The target was a DUF1579 domain-containing protein from Burkholderiales, and the sequence used may be a single domain of it. The binding site centred on an exposed loop, with neighbouring strands and a second loop beside it. The binder was an antibody Fv.

Target sequence: MRFQHTIIFIALCAVFLPATGQNKPQNDTKEVLSCTAAKDLVNTDLFGAWTLELQGNITTRLTMERNPEFAESLAGNFLLSNMRHDIFGDIEDGALDLEESNNGKDIIAIWKGRVQEGSCGKAISGQRRLTSSGVEQSFVLRRAGW

Starting binder: VH: EVKLEESGGGLVQPGGSMKLSCAASGFEFRYFAMDWVRQSPEKGLEWVAEIFTKSFSYAIHYAESVKGRFTVSRDDSKSSVYLQMNSLRAEDTGIYYCSGGDGDYWGQGTLVTVSA VL: QVVLTQSPGIMSASPGEKVTITCSASSSVNNIYWFQQKPGTSPKLWIYSTSNLASGVPARFRGSGSGTSYSLTISRMEAEDAATYYCQQDSGGIKTFGGGTKLEIK

Co-folded model of the target and the binder:
Amino acid sequence: MRFQHTIIFIALCAVFLPATGQNKPQNDTKEVLSCTAAKDLVNTDLFGAWTLELQGNITTRLTMERNPEFAESLAGNFLLSNMRHDIFGDIEDGALDLEESNNGKDIIAIWKGRVQEGSCGKAISGQRRLTSSGVEQSFVLRRAGW
Amino acid sequence: EVKLEESGGGLVQPGGSMKLSCAASGFEFRYFAMDWVRQSPEKGLEWVAEIFTKSFSYAIHYAESVKGRFTVSRDDSKSSVYLQMNSLRAEDTGIYYCSGGDGDYWGQGTLVTVSA
Amino acid sequence: QVVLTQSPGIMSASPGEKVTITCSASSSVNNIYWFQQKPGTSPKLWIYSTSNLASGVPARFRGSGSGTSYSLTISRMEAEDAATYYCQQDSGGIKTFGGGTKLEIK
């Protein structure tokens, strides 16, 4: 099954993401324990660029940002076979839940992932399930260096 | 195997009502928008209505020719989509298909005949 | 609503001929879909998003176009390609079909 509608042709300008509001720790023991625990991550912690690895052999870039229609949710996109795929969802209690569409009306895949322990929120892995067939594919999302 | 099966067609008089059903299997129905499309010798294929998924707030669109007379609905727990047709006219005569996946899936169609 | 005009309404082609079917829109659209239908069967998605072949569609088919002018091309007609072809657009959530082009084999 293939639905290749691109609903949004907005080429995002290269936008430098602002630094987080606080880049300094709140106390002097900060440097050892400054990572946000997986269970405490929120959507804004996931904004920006990721490397997506599908089935262990397909690698592409994925970006996440604030959902323009529902400001408390994630939105994102990636290319697969030169076609734009959009994702949206949330992270809660260390679990990433995303829905994927390539035509703005059908949900062609469901992502369920978990932040890898010890990654400081920089590696997330799980399964991408195709809704047409039920087939699951492993995925890993990584920040630079992970 | 994906299967869409329409039912509920038949003969009806002008001004009458009829409800069509479409039962789906072989895919995760609740994640796909569904359409009704009809066909007649005079007009060929004619889109009738589309209903989106829960993720898109169950948005609905109608062709202008049926707006106000037809109501599309879905029941995700039964993997089914419906078309309630009221105030039927002779020009509504045709084979009614349900379709999903933006045209990837089609049923066999059910015939609706509106005749005095 | 966008009106799609297909040309020609009916045509014949010999095996091996190049076939071109056109679909003209009354106002600009983003994409055109093409459906193939043989007598007694349901339509089948043939080309989606203007130029992408649906699964199982032979490579001799091509879709192209933009704006108000779109086409389906068969590089070499084969007997199995005899069918009626419909274009469709989906702008603003309102879908319309062209009137169809019946393609016959000589």

All structures and outcomes here come from prediction, and no affinity was measured. Binder residues carry H: for the heavy chain or L: for the light, and unprefixed residues belong to the target. Numbering runs sequentially along each chain rather than following an antibody scheme.

At the start, target Lys105 formed salt bridges with H:Glu50, H:Asp102 and L:Asp90. The first heavy-chain binding loop, CDR-H1, lay across Asp106, Ile107 and Ile110 and reached Arg129, Thr131 and Ser132, while CDR-H2 met Glu99 and the Lys105 loop.

Trial 1 changed H:glycine 103 to asparagine, L:tyrosine 48 to leucine and L:asparagine 52 to aspartate. After these replacements, the binder was predicted to bind about as before. Only L:Asn52 had touched the target, grazing Met83, and none of the new residues made a steady contact. Elsewhere, L:Asp90 lost its salt bridge to Lys105 while H:Asp102 gained packing against it. The starting design was kept.

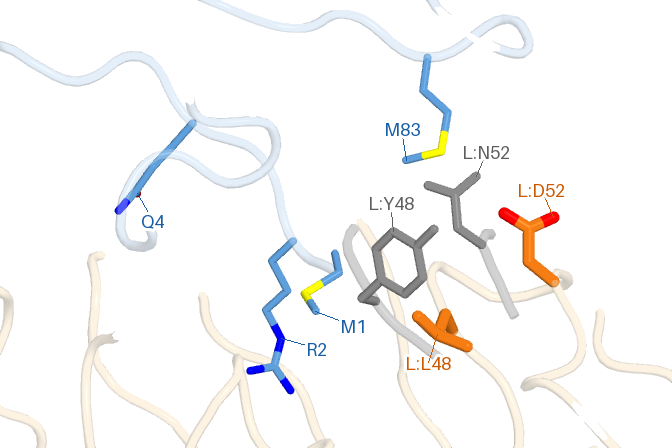
L:tyrosine 48 to leucine and L:asparagine 52 to aspartate are shown with target Met1, Arg2, Gln4 and Met83, with old side chains in gray, new ones in orange and target residues in blue. Here and below, any dashes link polar atoms that lie close in one sampled model; the text follows the consensus of the predictions, so the two can differ.

Trial 2 changed H:tyrosine 31 to valine and H:glutamate 50 to aspartate. The variant was computed to have much lower affinity. Valine kept the backbone hydrogen bond to Ile107 but lacked the ring's reach to Ile110, and the shorter acid at H:50 lost the salt bridge to Lys105. The binder shifted, gaining CDR-H2 contacts while H:Phe27 and H:Glu28 let go of Ser132 and Thr131. Either shortening could have been responsible.

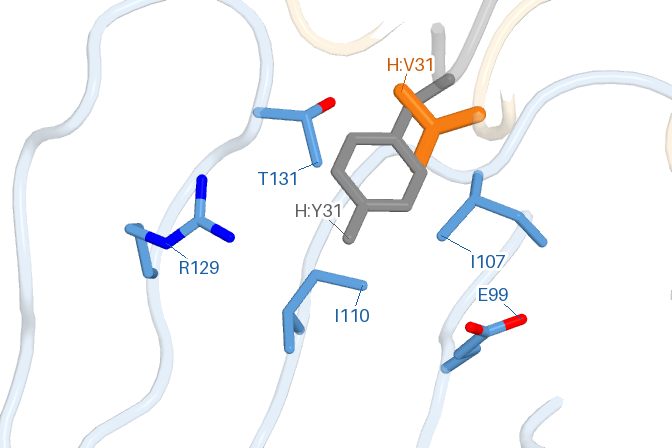
H:tyrosine 31 to valine is shown with target Ile107, Ile110 and Thr131.

Trial 3 changed H:tyrosine 31 to arginine and H:glycine 103 to tyrosine. Relative to the best design so far, the modelled interaction was far weaker. No reliable binding arrangement emerged, so the new contacts were unknown. Arginine may have been a poor substitute for a ring resting on Ile107 and Ile110, although a bulky residue in place of glycine could also have distorted CDR-H3.

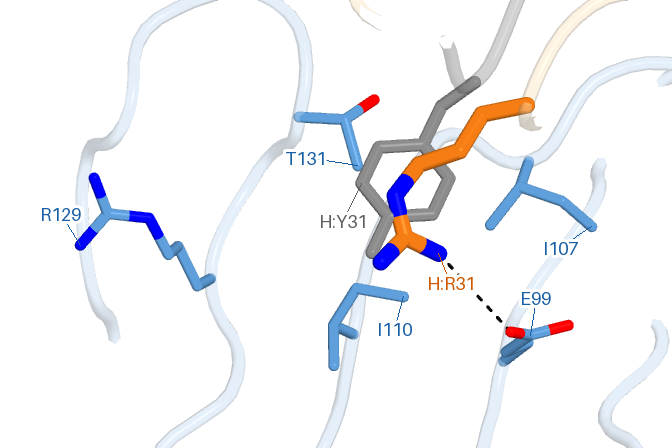
H:tyrosine 31 to arginine is shown with target Ile107, Ile110, Arg129 and Thr131.

Trial 4 changed H:alanine 33 to tyrosine, H:aspartate 102 to tyrosine and H:aspartate 104 to arginine. The binder was then expected to bind more loosely. H:Tyr33 kept alanine's contacts with Lys105 and Asp106, and H:104 stayed out of contact. H:Tyr102 lay against Lys105 but could not pair with its charge, making the lost salt bridge the most visible candidate for the decline.

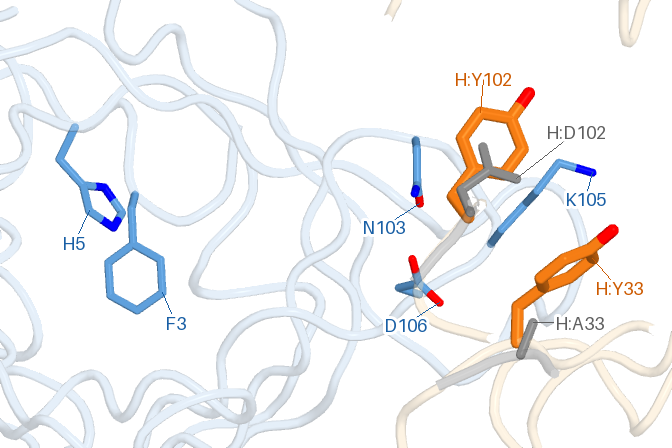
H:aspartate 102 to tyrosine and H:alanine 33 to tyrosine are shown with target Asn103, Lys105 and Asp106.

Trial 5 changed H:phenylalanine 32 to histidine, H:phenylalanine 52 to arginine and L:aspartate 90 to glutamate. The combination was predicted to enhance affinity and became the best design so far. Histidine traded phenylalanine's packing on Asp106, Thr131 and Ser132 for a hydrogen bond to Thr131, which plausibly suited so polar a patch. H:Arg52 still packed against Lys105 despite their like charges, and L:Glu90 preserved the salt bridge to it. The gain could not be assigned to any one replacement.

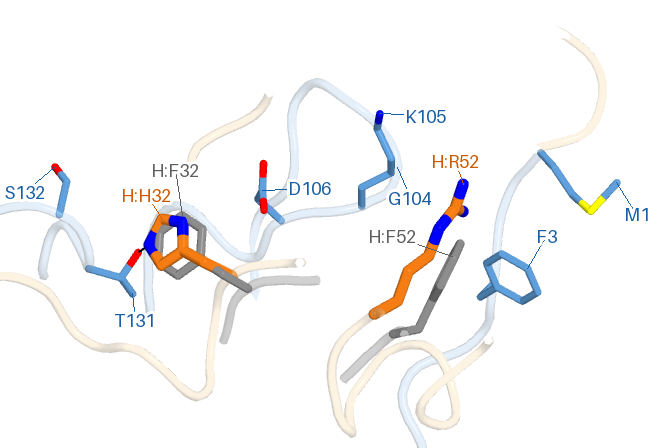
H:phenylalanine 32 to histidine and H:phenylalanine 52 to arginine are shown with target Lys105, Asp106, Thr131 and Ser132.

Trial 6 changed H:methionine 34 to isoleucine and H:glycine 101 to isoleucine. These made the modelled interaction stronger, and both were carried forward. The glycine had only brushed Asp106, whereas H:Ile101 had a side chain to rest on Ser132. H:His32 gained a hydrogen bond to Asp106 and packing on Thr131, and H:Phe56 reached Asp106. H:34 had no steady target contact before or after, so any contribution was probably indirect, perhaps through the seating of CDR-H1.

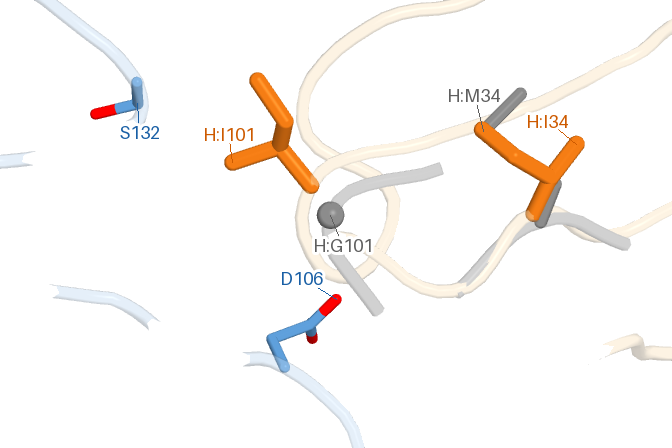
H:glycine 101 to isoleucine and H:methionine 34 to isoleucine are shown with target Asp106 and Ser132.

Trial 7 changed H:phenylalanine 27 to asparagine and H:glutamate 50 to aspartate. After this pair, the binder was predicted to bind far more loosely. The small polar residue lost the ring's contact with Ser132, and aspartate again fell short of Lys105. The binder moved, bringing CDR-H2 onto Phe88 and pulling H:Glu28 and H:His32 out of their hydrogen bonds to Thr131. The resemblance to trial 2 cast suspicion on the shared aspartate, though both trials also altered CDR-H1.

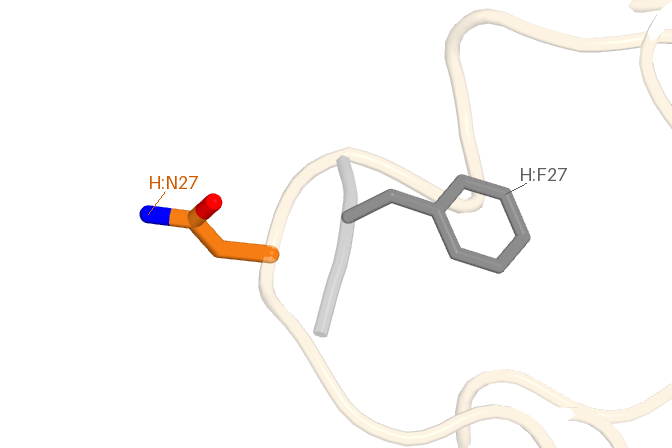
H:phenylalanine 27 to asparagine is shown with the old binder laid onto the new pose and no target residue near enough to draw.

Trial 8 changed H:serine 55 to threonine, H:phenylalanine 56 to tyrosine and H:aspartate 102 to leucine. The variant was computed to be affinity-lowering. Threonine kept serine's contacts with Glu99 and Ile107, and tyrosine gained a hydrogen bond to Ser101 but left Asp106, as did the hydrogen bond from H:His32. Leucine packed on Asn103 instead of pairing with Lys105, and a repulsive contact appeared between H:Arg52 and that lysine. As in trial 4, the acid at H:102 seemed to be missed, even though it had sat close to the like-charged Asp106.

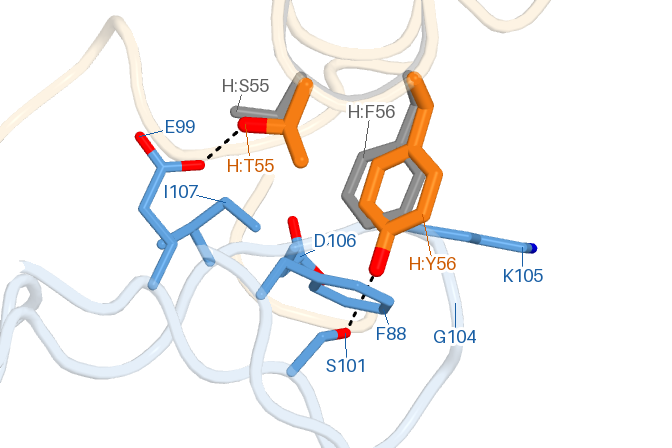
H:phenylalanine 56 to tyrosine and H:serine 55 to threonine are shown with target Glu99, Ser101, Lys105 and Ile107.

Trial 9 changed H:phenylalanine 27 to threonine, H:tyrosine 31 to leucine and L:glutamate 90 to lysine. Against the best design so far, the predicted interaction was much weaker, and the binder could not be placed with confidence. The replacements removed the rings that had rested on Ser132 and around Ile110, and turned an acidic partner of Lys105 into a like charge. Any of these could have been costly.

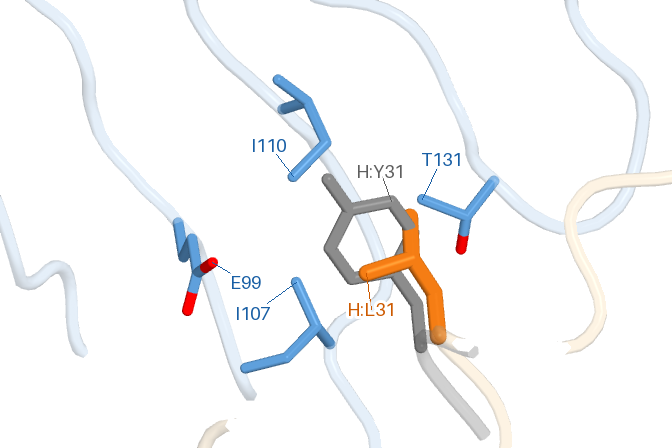
H:tyrosine 31 to leucine is shown with target Ile107, Ile110 and Thr131, the variant laid onto the earlier design's pose.

Trial 10 changed H:threonine 53 to serine and H:phenylalanine 56 to methionine. The binder was expected to bind much as before, and the best design so far stood. Serine skimmed Lys105 just as threonine had. Methionine kept the packing on Gly104 and Lys105 but gave up Asp106 and Ile107, while H:His32 gained packing on Asp106. A flexible hydrophobic side chain could apparently stand in for the ring here.

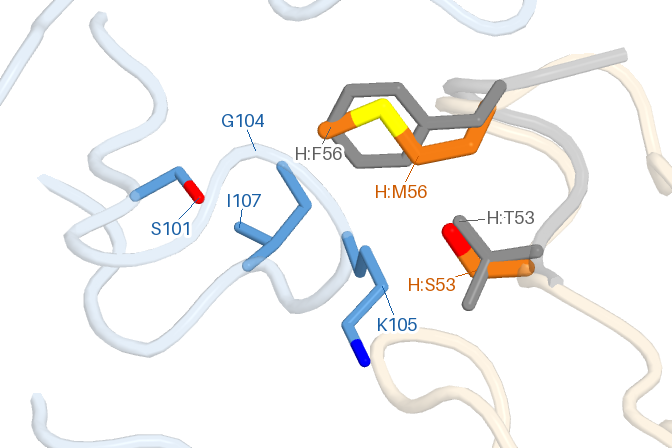
H:phenylalanine 56 to methionine and H:threonine 53 to serine are shown with target Gly104, Lys105 and Ile107, the old binder laid onto the new pose.

Trial 11 changed H:phenylalanine 27 to isoleucine and H:glutamate 28 to leucine. This variant was predicted to lower affinity sharply. Leucine still touched Thr131, but the backbone hydrogen bond there and the salt bridge to Arg129 were gone. Isoleucine did not reach Ser132, and as the binder shifted, H:Ile101 left Ser132 too and H:His32 stopped packing on Thr131. The original pair appeared to anchor this edge of the interface.

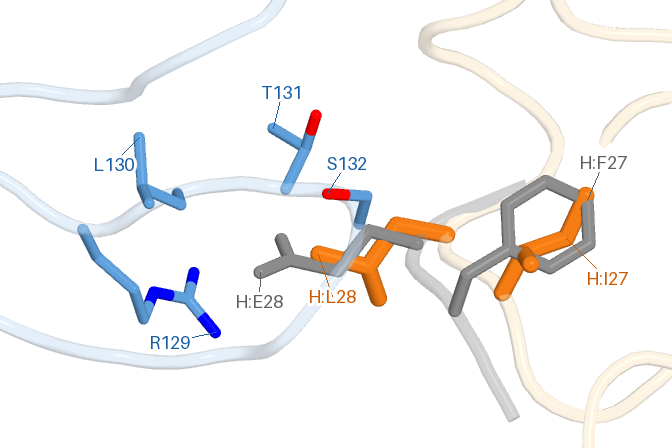
H:glutamate 28 to leucine and H:phenylalanine 27 to isoleucine are shown with target Arg129, Thr131 and Ser132.

Trial 12 changed H:threonine 53 to tryptophan, H:serine 55 to valine and H:aspartate 102 to glutamate. The computed interaction became far weaker, with no dependable model of the complex. Tryptophan may have crowded the Lys105 loop, and valine lacked the hydroxyl that had bonded to Glu99. Glutamate preserved the charge facing Lys105, so keeping an acid there was not enough to sustain this combination.

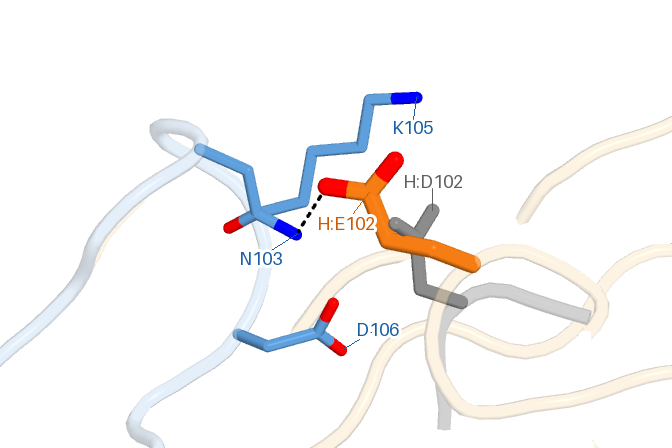
H:aspartate 102 to glutamate is shown with target Asn103, Lys105 and Asp106.

Trial 13 changed H:glutamate 28 to aspartate and L:glutamate 90 to arginine. Afterwards, the binder was predicted to bind much more loosely, and its position was uncertain. Arginine, like lysine in trial 9, put a positive charge where an acid had paired with Lys105, a likely source of repulsion. The shorter acid at H:28 may also have struggled to reach Arg129.

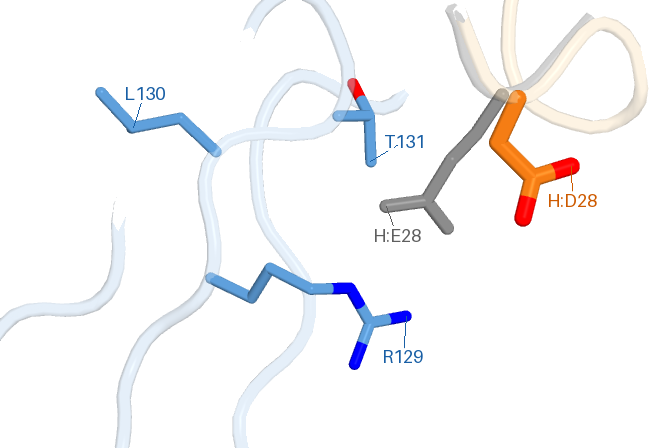
H:glutamate 28 to aspartate is shown with target Arg129, Leu130 and Thr131, the variant laid onto the earlier design's pose.

Trial 14 changed H:glutamate 28 to arginine and H:phenylalanine 56 to threonine. The variant was computed to be strongly affinity-lowering and gave no trustworthy pose. Reversing the charge opposite Arg129 would be expected to turn attraction into repulsion. Threonine also offered much less surface than phenylalanine to cover the stretch from Gly104 to Ile107.

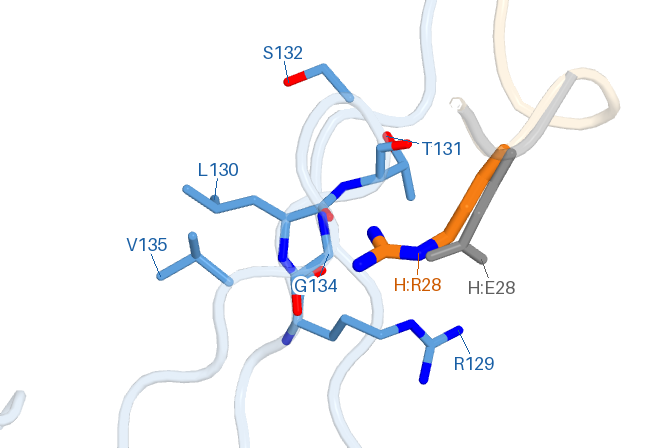
H:glutamate 28 to arginine is shown with target Arg129, Thr131 and Ser132, the variant laid onto the earlier design's pose.

Trial 15 changed H:threonine 53 to proline and H:serine 55 to arginine. Relative to the best design so far, the predicted interaction was stronger, and both replacements were kept. Arginine turned serine's hydrogen bond with Glu99 into a salt bridge, and it packed on Phe88 as well as Ile107, a good use of a long chain with a charged tip. Proline rested on Lys105, which threonine had only grazed, and may have stiffened CDR-H2. H:Phe56 left Asp106 and gained Phe88 and Ser101.

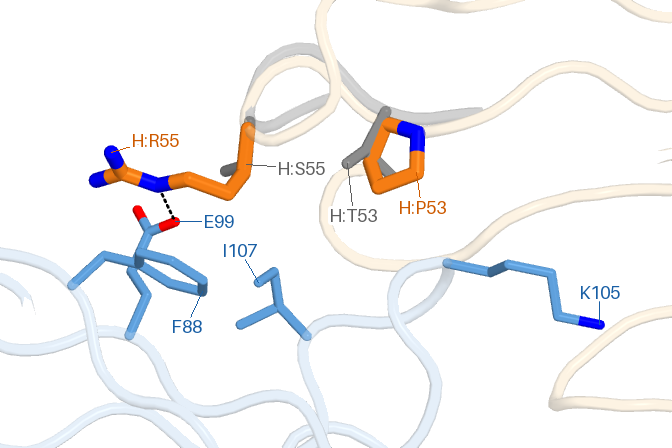
H:serine 55 to arginine and H:threonine 53 to proline are shown with target Phe88, Glu99, Lys105 and Ile107.

Trial 16 changed H:proline 53 to valine and H:arginine 55 to tryptophan. The binder was then expected to bind more loosely. Tryptophan covered Phe88, Glu99 and Ile107 but formed no salt bridge, and valine made only glancing contact with Lys105 and Ile107. H:Phe56 lost Phe88, and H:His32 lost its hydrogen bond to Asp106. Bulk apparently did not make up for the charge pairing and the fit of the proline.

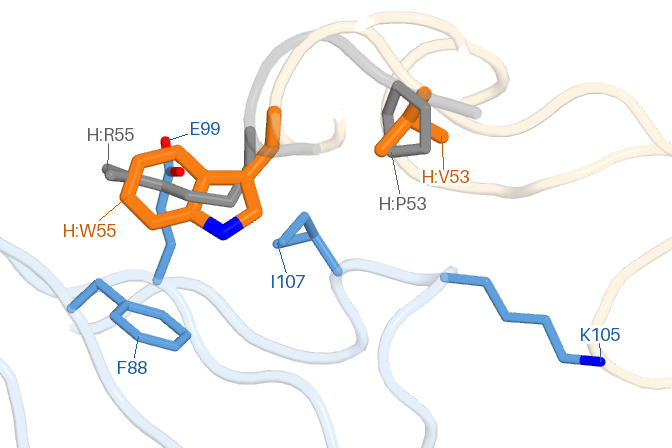
H:arginine 55 to tryptophan and H:proline 53 to valine are shown with target Phe88, Glu99, Lys105 and Ile107.

Trial 17 changed H:glutamate 50 to aspartate and H:phenylalanine 56 to glutamate. The variant was predicted to lose much of its affinity, and no credible pose was found. A charged group replaced the ring that had packed against Phe88, Ile107 and the residues around Gly104, probably a poor match for that partly hydrophobic surface. By this stage H:Glu50 was only in marginal contact with Lys105, so the contacts did not explain what shortening it might have cost.

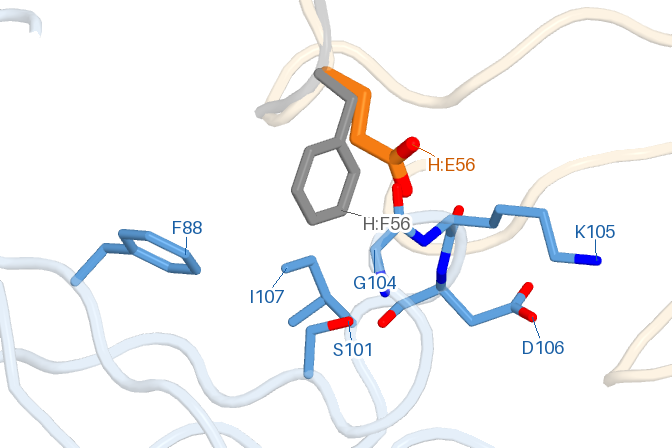
H:phenylalanine 56 to glutamate is shown with target Phe88, Gly104, Lys105 and Ile107, the variant laid onto the earlier design's pose.

The best design overall came from trial 15. It carried H:His32, H:Ile34, H:Arg52, H:Pro53, H:Arg55, H:Ile101 and L:Glu90, had a confidently modelled interface, and was predicted to bind far better than the start.

Final binder: VH: EVKLEESGGGLVQPGGSMKLSCAASGFEFRYHAIDWVRQSPEKGLEWVAEIRPKRFSYAIHYAESVKGRFTVSRDDSKSSVYLQMNSLRAEDTGIYYCSGIDGDYWGQGTLVTVSA VL: QVVLTQSPGIMSASPGEKVTITCSASSSVNNIYWFQQKPGTSPKLWIYSTSNLASGVPARFRGSGSGTSYSLTISRMEAEDAATYYCQQESGGIKTFGGGTKLEIK

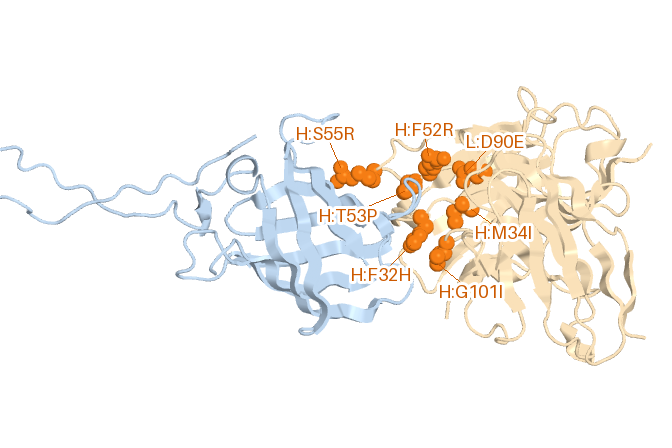
The whole final complex is shown with the target in pale blue, the binder in pale orange and the side chains that differ from the start as orange spheres.

Because every trial combined replacements, the preferences at single positions remain inferences. The predictions favored acids around target Lys105, with aspartate at H:102 and glutamate at L:90, and packing against the lysine from H:Ala33, H:Arg52 and H:Pro53. Variants with a neutral residue at H:102, a positive one at L:90 or aspartate at H:50 all fared worse.

Along CDR-H1, the predictions favored keeping H:Phe27 against Ser132, H:Glu28 paired with Arg129 and H:Tyr31 over Ile107 and Ile110. Every variant that altered one of these fell steeply. The polar patch of Asp106, Thr131 and Ser132 was best served by a hydrogen-bonding histidine at H:32 and an isoleucine at H:101.

On the CDR-H2 side, the predictions favored arginine at H:55 to pair with Glu99 and lie along Phe88, a compact residue at H:53, preferably proline, and a sizeable hydrophobic side chain at H:56. They argued against a bulky residue at H:53, a purely hydrophobic one at H:55, and a small polar or acidic one at H:56.